# Antibody Fv design against a Sphingomonas HTH hxlR-type protein

Target, an HTH hxlR-type domain-containing protein from Sphingomonas (possibly a single domain of it): MTISDDCAVTREDPLEKIEGRWTLQILLRLNAGEHRFSDLRSAIPRVSANILTDRLRTLERAGLVERRHLPPPHASHIYMLADLAAGLKPALDALSRWCAETRKAPLPARSTG

Starting Fv, with heavy (HC) and light (LC) variable domains: VH: QVQLQESGPGLVAPSQSLSITCTVSGFSLTEYPVNWVRQPPGKGLEWLGMIFPGGLALYNSALKSRLSISKDNSKSQVFLKMNSLHTDDTARYYCARSDNSYNFYWGQGTTVTVSS VL: DIVLTQSPASLSASVGETVTITCRASGNIDRRLAWYQQKQGKSPQLLVYYASDLADGVPSRFSGSGSGTQYSLKINSLQPDDFGSYYCQHSLLPRTFGGGTKLEIK

Predicted starting complex, target first:
Amino acid sequence: MTISDDCAVTREDPLEKIEGRWTLQILLRLNAGEHRFSDLRSAIPRVSANILTDRLRTLERAGLVERRHLPPPHASHIYMLADLAAGLKPALDALSRWCAETRKAPLPARSTG
Amino acid sequence: QVQLQESGPGLVAPSQSLSITCTVSGFSLTEYPVNWVRQPPGKGLEWLGMIFPGGLALYNSALKSRLSISKDNSKSQVFLKMNSLHTDDTARYYCARSDNSYNFYWGQGTTVTVSS
Amino acid sequence: DIVLTQSPASLSASVGETVTITCRASGNIDRRLAWYQQKQGKSPQLLVYYASDLADGVPSRFSGSGSGTQYSLKINSLQPDDFGSYYCQHSLLPRTFGGGTKLEIK
């Protein structure tokens, strides 16, 4: 039985949910647990506040990130991975290991020939 | 490999302060939160608080006025301080790293006895 | 703070039986609930996270379920190694544990 129906392949591609600059860095940090906005800024020092806000909002709409208020007296929010992102944990763990190994690798030495 | 080791005073008098140090290895305190949990002899687990990678601490509301959690990232150490001890603060005290799956990597715990 | 009420506080059962432990939250915790097993003299070990996901290495005879404020842990075909204490924990902030359930051999 052959089903050739390219029109039926209009479903949203899950990989589009994790596209965008800084998106993987955010997910990797939240894979390690809850973060405040300022914690994410410190962990990703090159991201601007405006970009981080936009990425977090996009990730919330995609169902990958959840935001909650901290209880009084704290006025800030806390961010965490949402249920849909539970399946990403093995992939995020593998990416974290690769990043850690890559940062430890020596930079190629310049030849002094 | 993730390891946590608690070190505390063993015996402390009532009304004094408790200080426990959690020394961690295999992960960075700038990346993972650390939680404190205690268990009185023969009783259940009680969450005391946690410290976020960025340094904010949150506490069990009933104990908040007596607790302080801090850390030194460069020494890979997390600190628990509890003031105004009572005999019912006698417990085994644990530190534990957590992640987004709620998987706690527990230390062995250290027993603290509050007695005259 | 959200209070978790576990039932029963203690339970006697025989090997091969099926048991269910319940955990009721005083407010909606959105499936942010874990189950731990603690054997005497040892640190707690994760069984279930996010209400129903089994932790690595946990046998499929353990299952978690629930949503909102009502959650349960079911253990099918009890084995000798399953006797001990069980705790639910929600991971909202501040976090809290249930009071525990001691599962004893009959």

The site took in the target's helical residues R29 to A32, D83, A86 and K89, the strand residues E66, R68, I78, M80 and L81, and loops carrying E34, R36 and L70 to H74. It mixed exposed charges with nonpolar patches. Binder residues are marked HC or LC, and numbering is sequential along each chain rather than following an antibody scheme.

All structures and binding outcomes here were predicted computationally, not measured. Each candidate made one change to the working design, the best found up to that point, and was compared with it.

## CDR-L2 and CDR-H1

LC D53N ranked higher than the starting design. This CDR-L2 residue only grazed target A86, as either aspartate or asparagine, but nearby LC Y49 came against target K89 and LC Y50 gained a hydrogen bond to the target L81 backbone. Removing a negative charge from a loop facing target D83 may have let it settle closer. The change entered the working design.

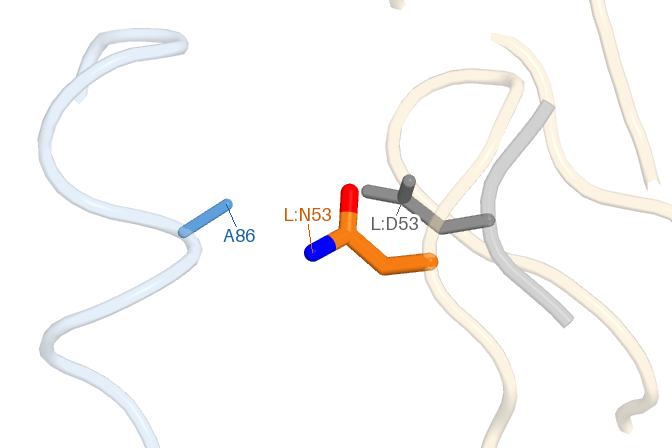
LC D53N beside target A86, with the old side chain in gray, the new one in orange and target residues in blue. Dashes in these pictures mark polar contacts in a single prediction; the description keeps to bonds found in a majority of the models.

HC Y32S, in CDR-H1, scored about level with the working design. The tyrosine had rested against target A32, whereas serine hydrogen-bonded to that residue's backbone. HC P33 and HC P53 also gained contact with target G33 and H35, respectively. These gains may have offset the loss of the ring, and tyrosine was retained.

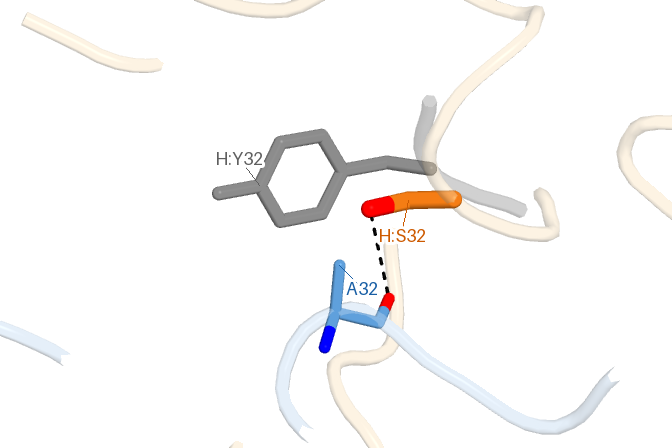
HC Y32S with target A32.

With HC Y32L, predicted affinity fell. Leucine still lay against target A32, but the backbone hydrogen bond between HC T30 and target R29 disappeared while one between HC E31 and target H35 formed. The branched side chain seems to have shifted the loop, and it lacked the hydroxyl with which serine could compensate.

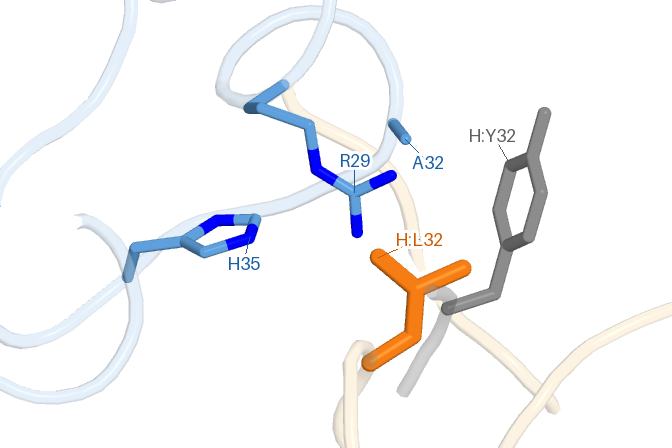
HC Y32L with target R29, A32 and H35.

## CDR-L3, CDR-H2 and CDR-H3

The candidate carrying LC P94R ranked lower. Arginine kept this CDR-L3 position's contact with target P71 and added a hydrogen bond to the target P72 backbone, while LC L92 reached target M80. However, HC L58 lost touch with target H74, and LC Y50 lost its bond to target L81. Proline's compact, rigid ring probably suited this proline-rich target loop better than a long, flexible side chain.

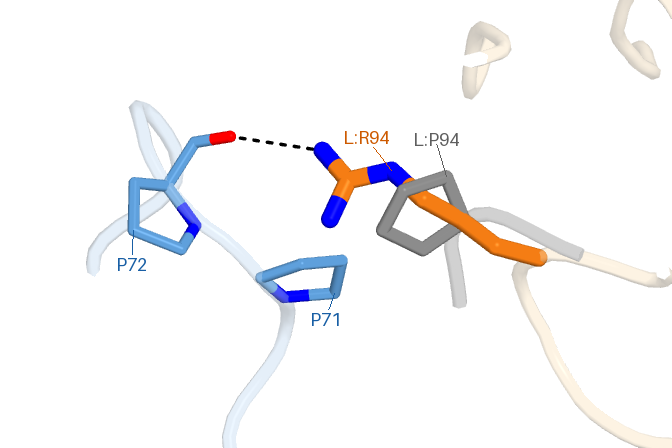
LC P94R with target P71 and P72.

HC G54Q scored far below the working design. The CDR-H2 glycine had only brushed target R36 and D39, and glutamine made fuller contact with D39. The contacts alone did not explain so large a drop. Glycine allows backbone angles that other residues disfavor, so the loop may have needed either that freedom or the empty space.

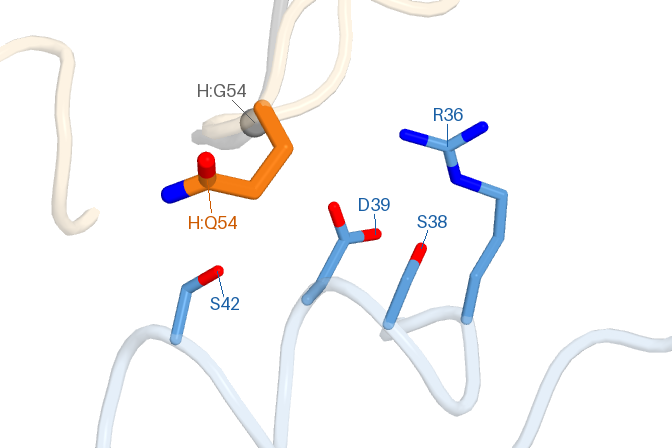
HC G54Q with target R36, S38, D39 and S42.

Predicted affinity dropped with HC Y102R in CDR-H3. The tyrosine had made no consistent contact with the target, and arginine formed a salt bridge with target E34. Elsewhere, LC R31 lost its salt bridge with target D83, and LC Y50 its hydrogen bond to target L81. Since LC R95 had paired with target E34 from the start, another positive charge there may have added little while unsettling the light chain.

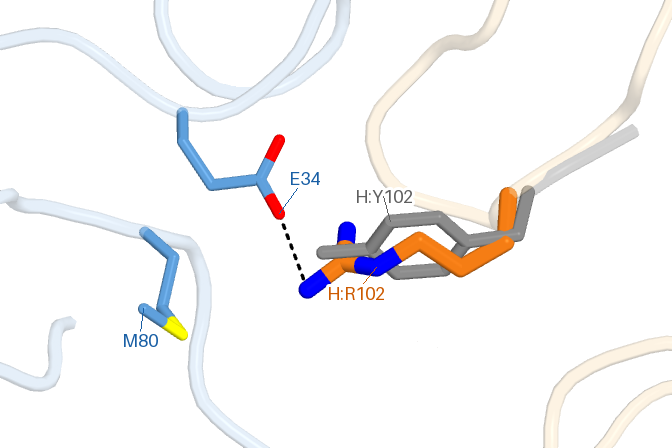
HC Y102R with target E34 and M80.

HC D99S, also in CDR-H3, scored above the working design. Aspartate had touched target A32 and formed a salt bridge with target K89, but it also sat near the like charge of target D93. Serine instead hydrogen-bonded to the target N31 backbone, and HC P33 came against target G33. Relief from repulsion and a close fit to the backbone apparently outweighed the salt bridge. The working design now carried both LC D53N and HC D99S.

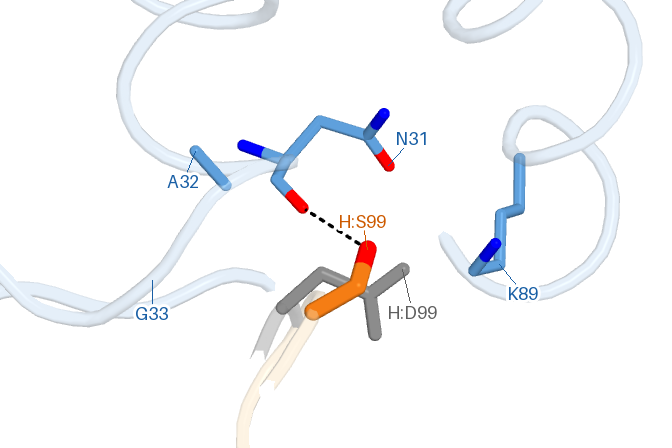
HC D99S with target N31, A32, G33 and K89.

HC L58S ranked far lower. In CDR-H2, leucine had covered target L70 and P71. With serine, the binding arrangement could not be predicted reliably, so its contacts remained unknown. A small polar residue would be expected to leave this nonpolar patch poorly covered.

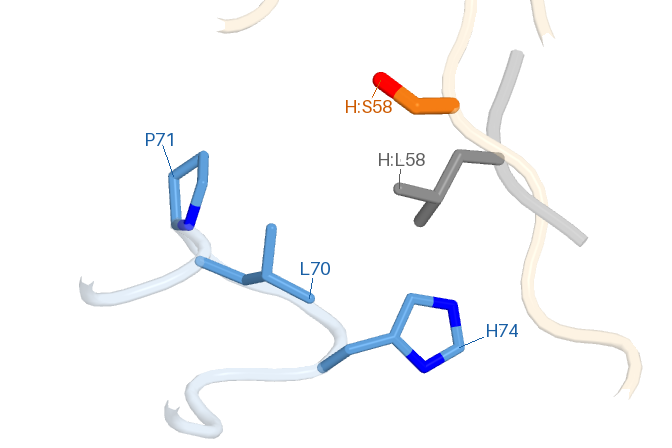
HC L58S with target L70, P71 and H74.

Nearby, HC L56A made predicted affinity fall sharply. Leucine had spanned target R36 and L70, while alanine reached only R36. LC L93 and LC P94 also lost contact with target P71. The leucine's bulk therefore seemed to help hold this target loop against both antibody chains.

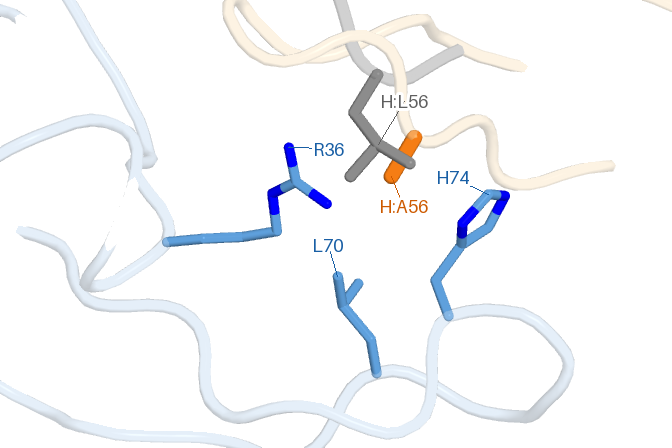
HC L56A with target R36, L70 and H74.

## The light-chain framework and CDR-H1

LC Y49F left predicted affinity essentially unchanged. At this framework position, phenylalanine lay against target K89 just as tyrosine had. The ring, which can cover the hydrocarbon part of a lysine, appeared to matter more than the hydroxyl. The working design kept its tyrosine.

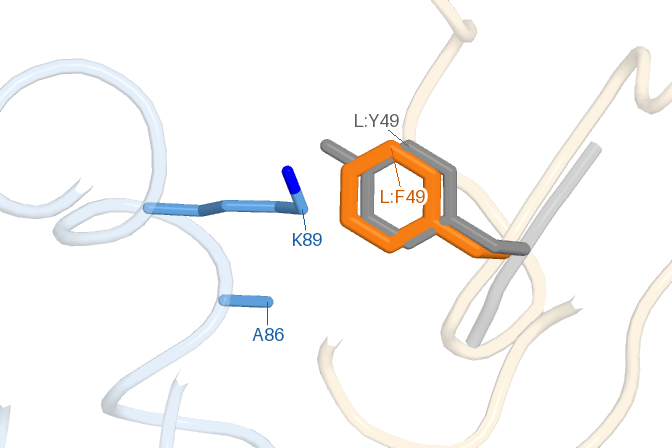
LC Y49F with target A86 and K89.

HC Y32L, now combined with HC D99S, scored far below the working design. Leucine again maintained contact with target A32, and HC T30 again lost its backbone hydrogen bond to target R29, which this time bonded to HC E31. HC F52 gained contact with target R36 and L70, but HC P33 parted from target G33 and HC L56 from target L70. The rearrangement thus reached CDR-H2, suggesting that a contact can persist while its surroundings fit less well.

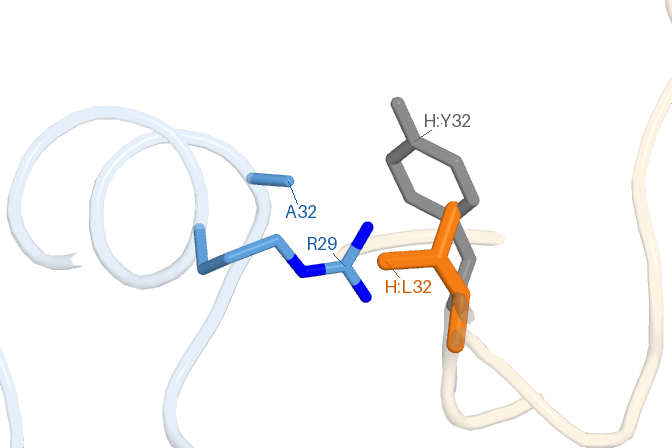
HC Y32L with target R29 and A32, the old binder overlaid on the new pose.

Back in the framework, LC Y49R ranked lower. Arginine still touched target K89, and HC S99 gained a hydrogen bond to that lysine. Given that phenylalanine had been tolerated, the likely costs were the loss of the aromatic ring and a positive charge placed beside another.

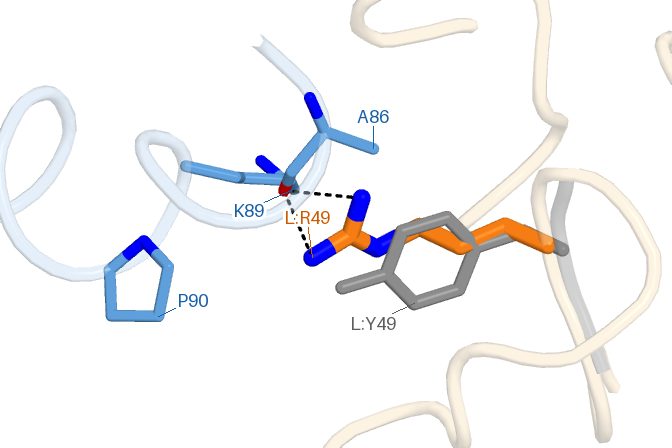
LC Y49R with target A86, K89 and P90.

## CDR-H3

Predicted affinity fell steeply with HC S101H. Serine had hydrogen-bonded to target E34. Histidine lay against target E34 and M80 without that bond, and LC L92 lost contact with target R68. The position seemed to favor a small hydrogen-bond donor, with a ring perhaps crowding the interface.

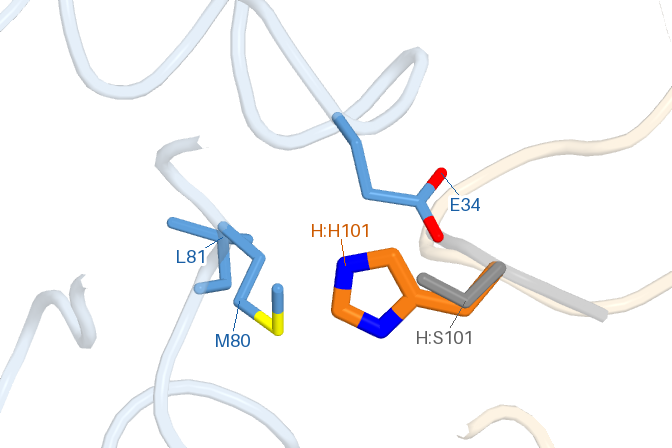
HC S101H with target E34, M80 and L81.

HC F104Y ranked far below the working design. Phenylalanine had rested against target K89, but tyrosine made no lasting contact with the target, and HC S99 lost its hydrogen bond to the target N31 backbone. The added hydroxyl may have found no room, displacing the ring and the loop. Unlike at LC 49, the two aromatic residues were not interchangeable here.

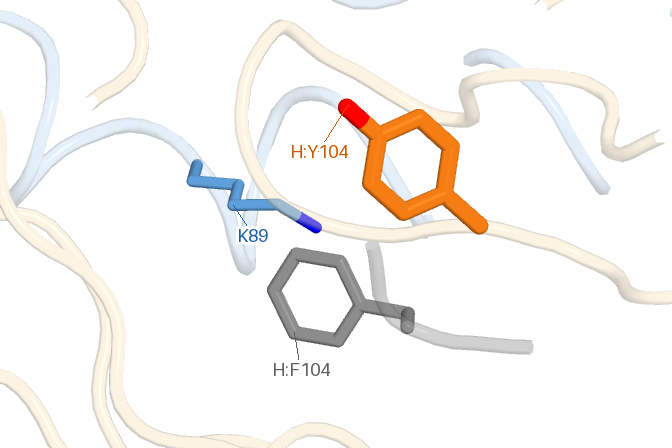
HC F104Y with target K89.

## CDR-L1 and CDR-L2

LC R31H scored about the same as the working design. In CDR-L1, arginine's salt bridge with target D83 gave way to a hydrogen bond from histidine to the same residue. A polar partner was apparently enough without a full charge. The change was not carried forward.

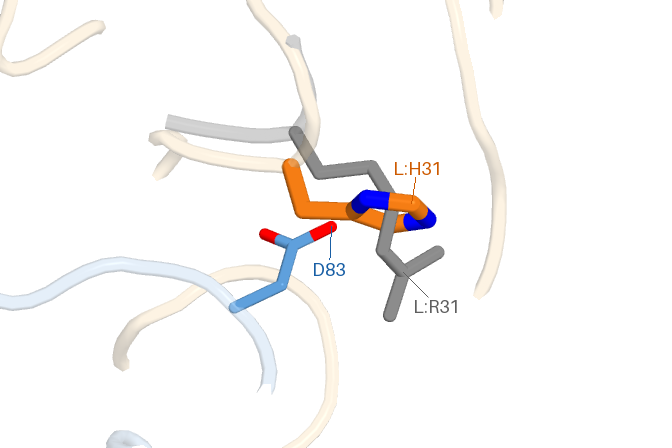
LC R31H with target D83.

The neighboring change LC D30G made little difference to predicted affinity. Aspartate had formed a salt bridge with target R68, and glycine offered no persistent contact in its place. That ion pair probably contributed little overall, as is common when water competes for the charges. Aspartate stayed in the working design.

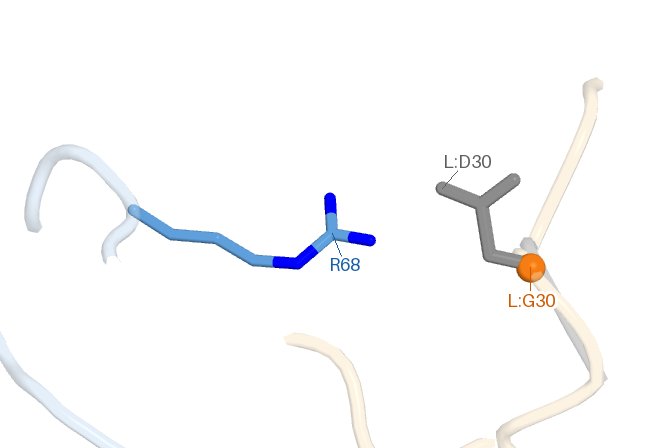
LC D30G with target R68.

LC N53K ranked alongside the working design. Asparagine had skimmed target A86, and lysine lightly touched both target A86 and G87. Together with LC D53N, this suggested that the earlier benefit came from removing aspartate rather than from anything specific to asparagine. The lysine was not adopted.

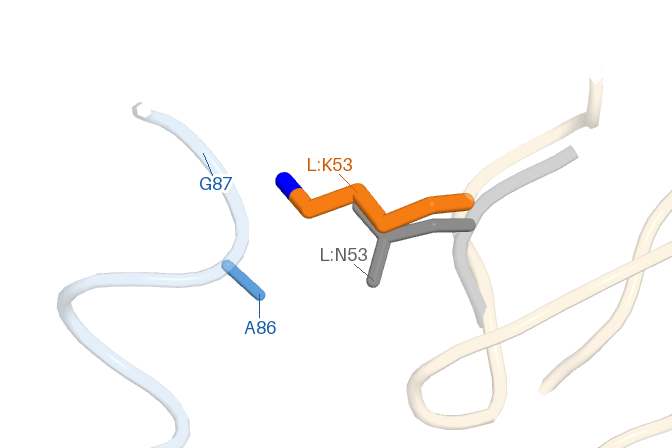
LC N53K with target A86 and G87.

## The resulting design

The best design overall carried LC D53N and HC D99S. It ranked far higher than the starting design, and its interface was predicted with confidence.

Final sequence: VH: QVQLQESGPGLVAPSQSLSITCTVSGFSLTEYPVNWVRQPPGKGLEWLGMIFPGGLALYNSALKSRLSISKDNSKSQVFLKMNSLHTDDTARYYCARSSNSYNFYWGQGTTVTVSS VL: DIVLTQSPASLSASVGETVTITCRASGNIDRRLAWYQQKQGKSPQLLVYYASNLADGVPSRFSGSGSGTQYSLKINSLQPDDFGSYYCQHSLLPRTFGGGTKLEIK

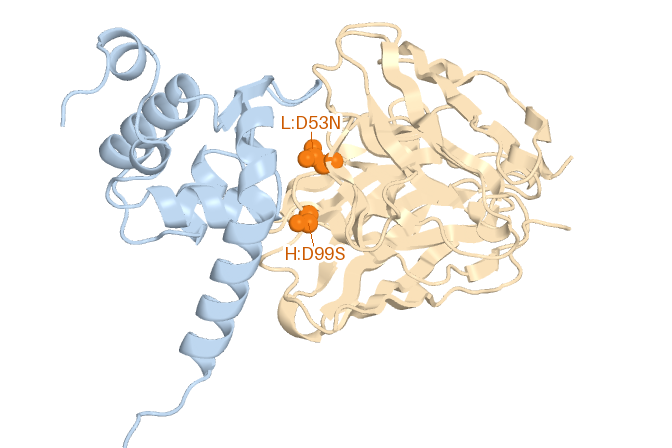
The whole final complex, with the target in pale blue, the binder in pale orange and side chains that differ from the start as orange spheres.

## What this target wants from a binder

The predictions favored substantial nonpolar cover for target L70 and P71, supplied by leucines at HC 56 and HC 58 with proline at LC 94. Glycine was preferred at HC 54. Against target K89, they favored aromatic rings: phenylalanine at HC 104, and either tyrosine or phenylalanine at LC 49.

Around target N31 to E34, small hydrogen-bonding side chains did well, namely serines at HC 99 and HC 101, on either side of the backbone bonds made by HC N100. HC 32 accepted tyrosine or serine, but leucine ranked lower in both backgrounds. LC 53 did best without a negative charge, taking asparagine or lysine.

Salt bridges were a poor guide to rank. Those at LC 30 and LC 31 could each be given up with little effect, while those from LC R32 to target E66 and LC R95 to target E34 persisted in the final design but were never tested directly. The predictions argued against aspartate at HC 99 or LC 53, arginine at LC 49, LC 94 or HC 102, shrinking the CDR-H2 leucines, and adding bulk at HC 54, HC 101 or HC 104.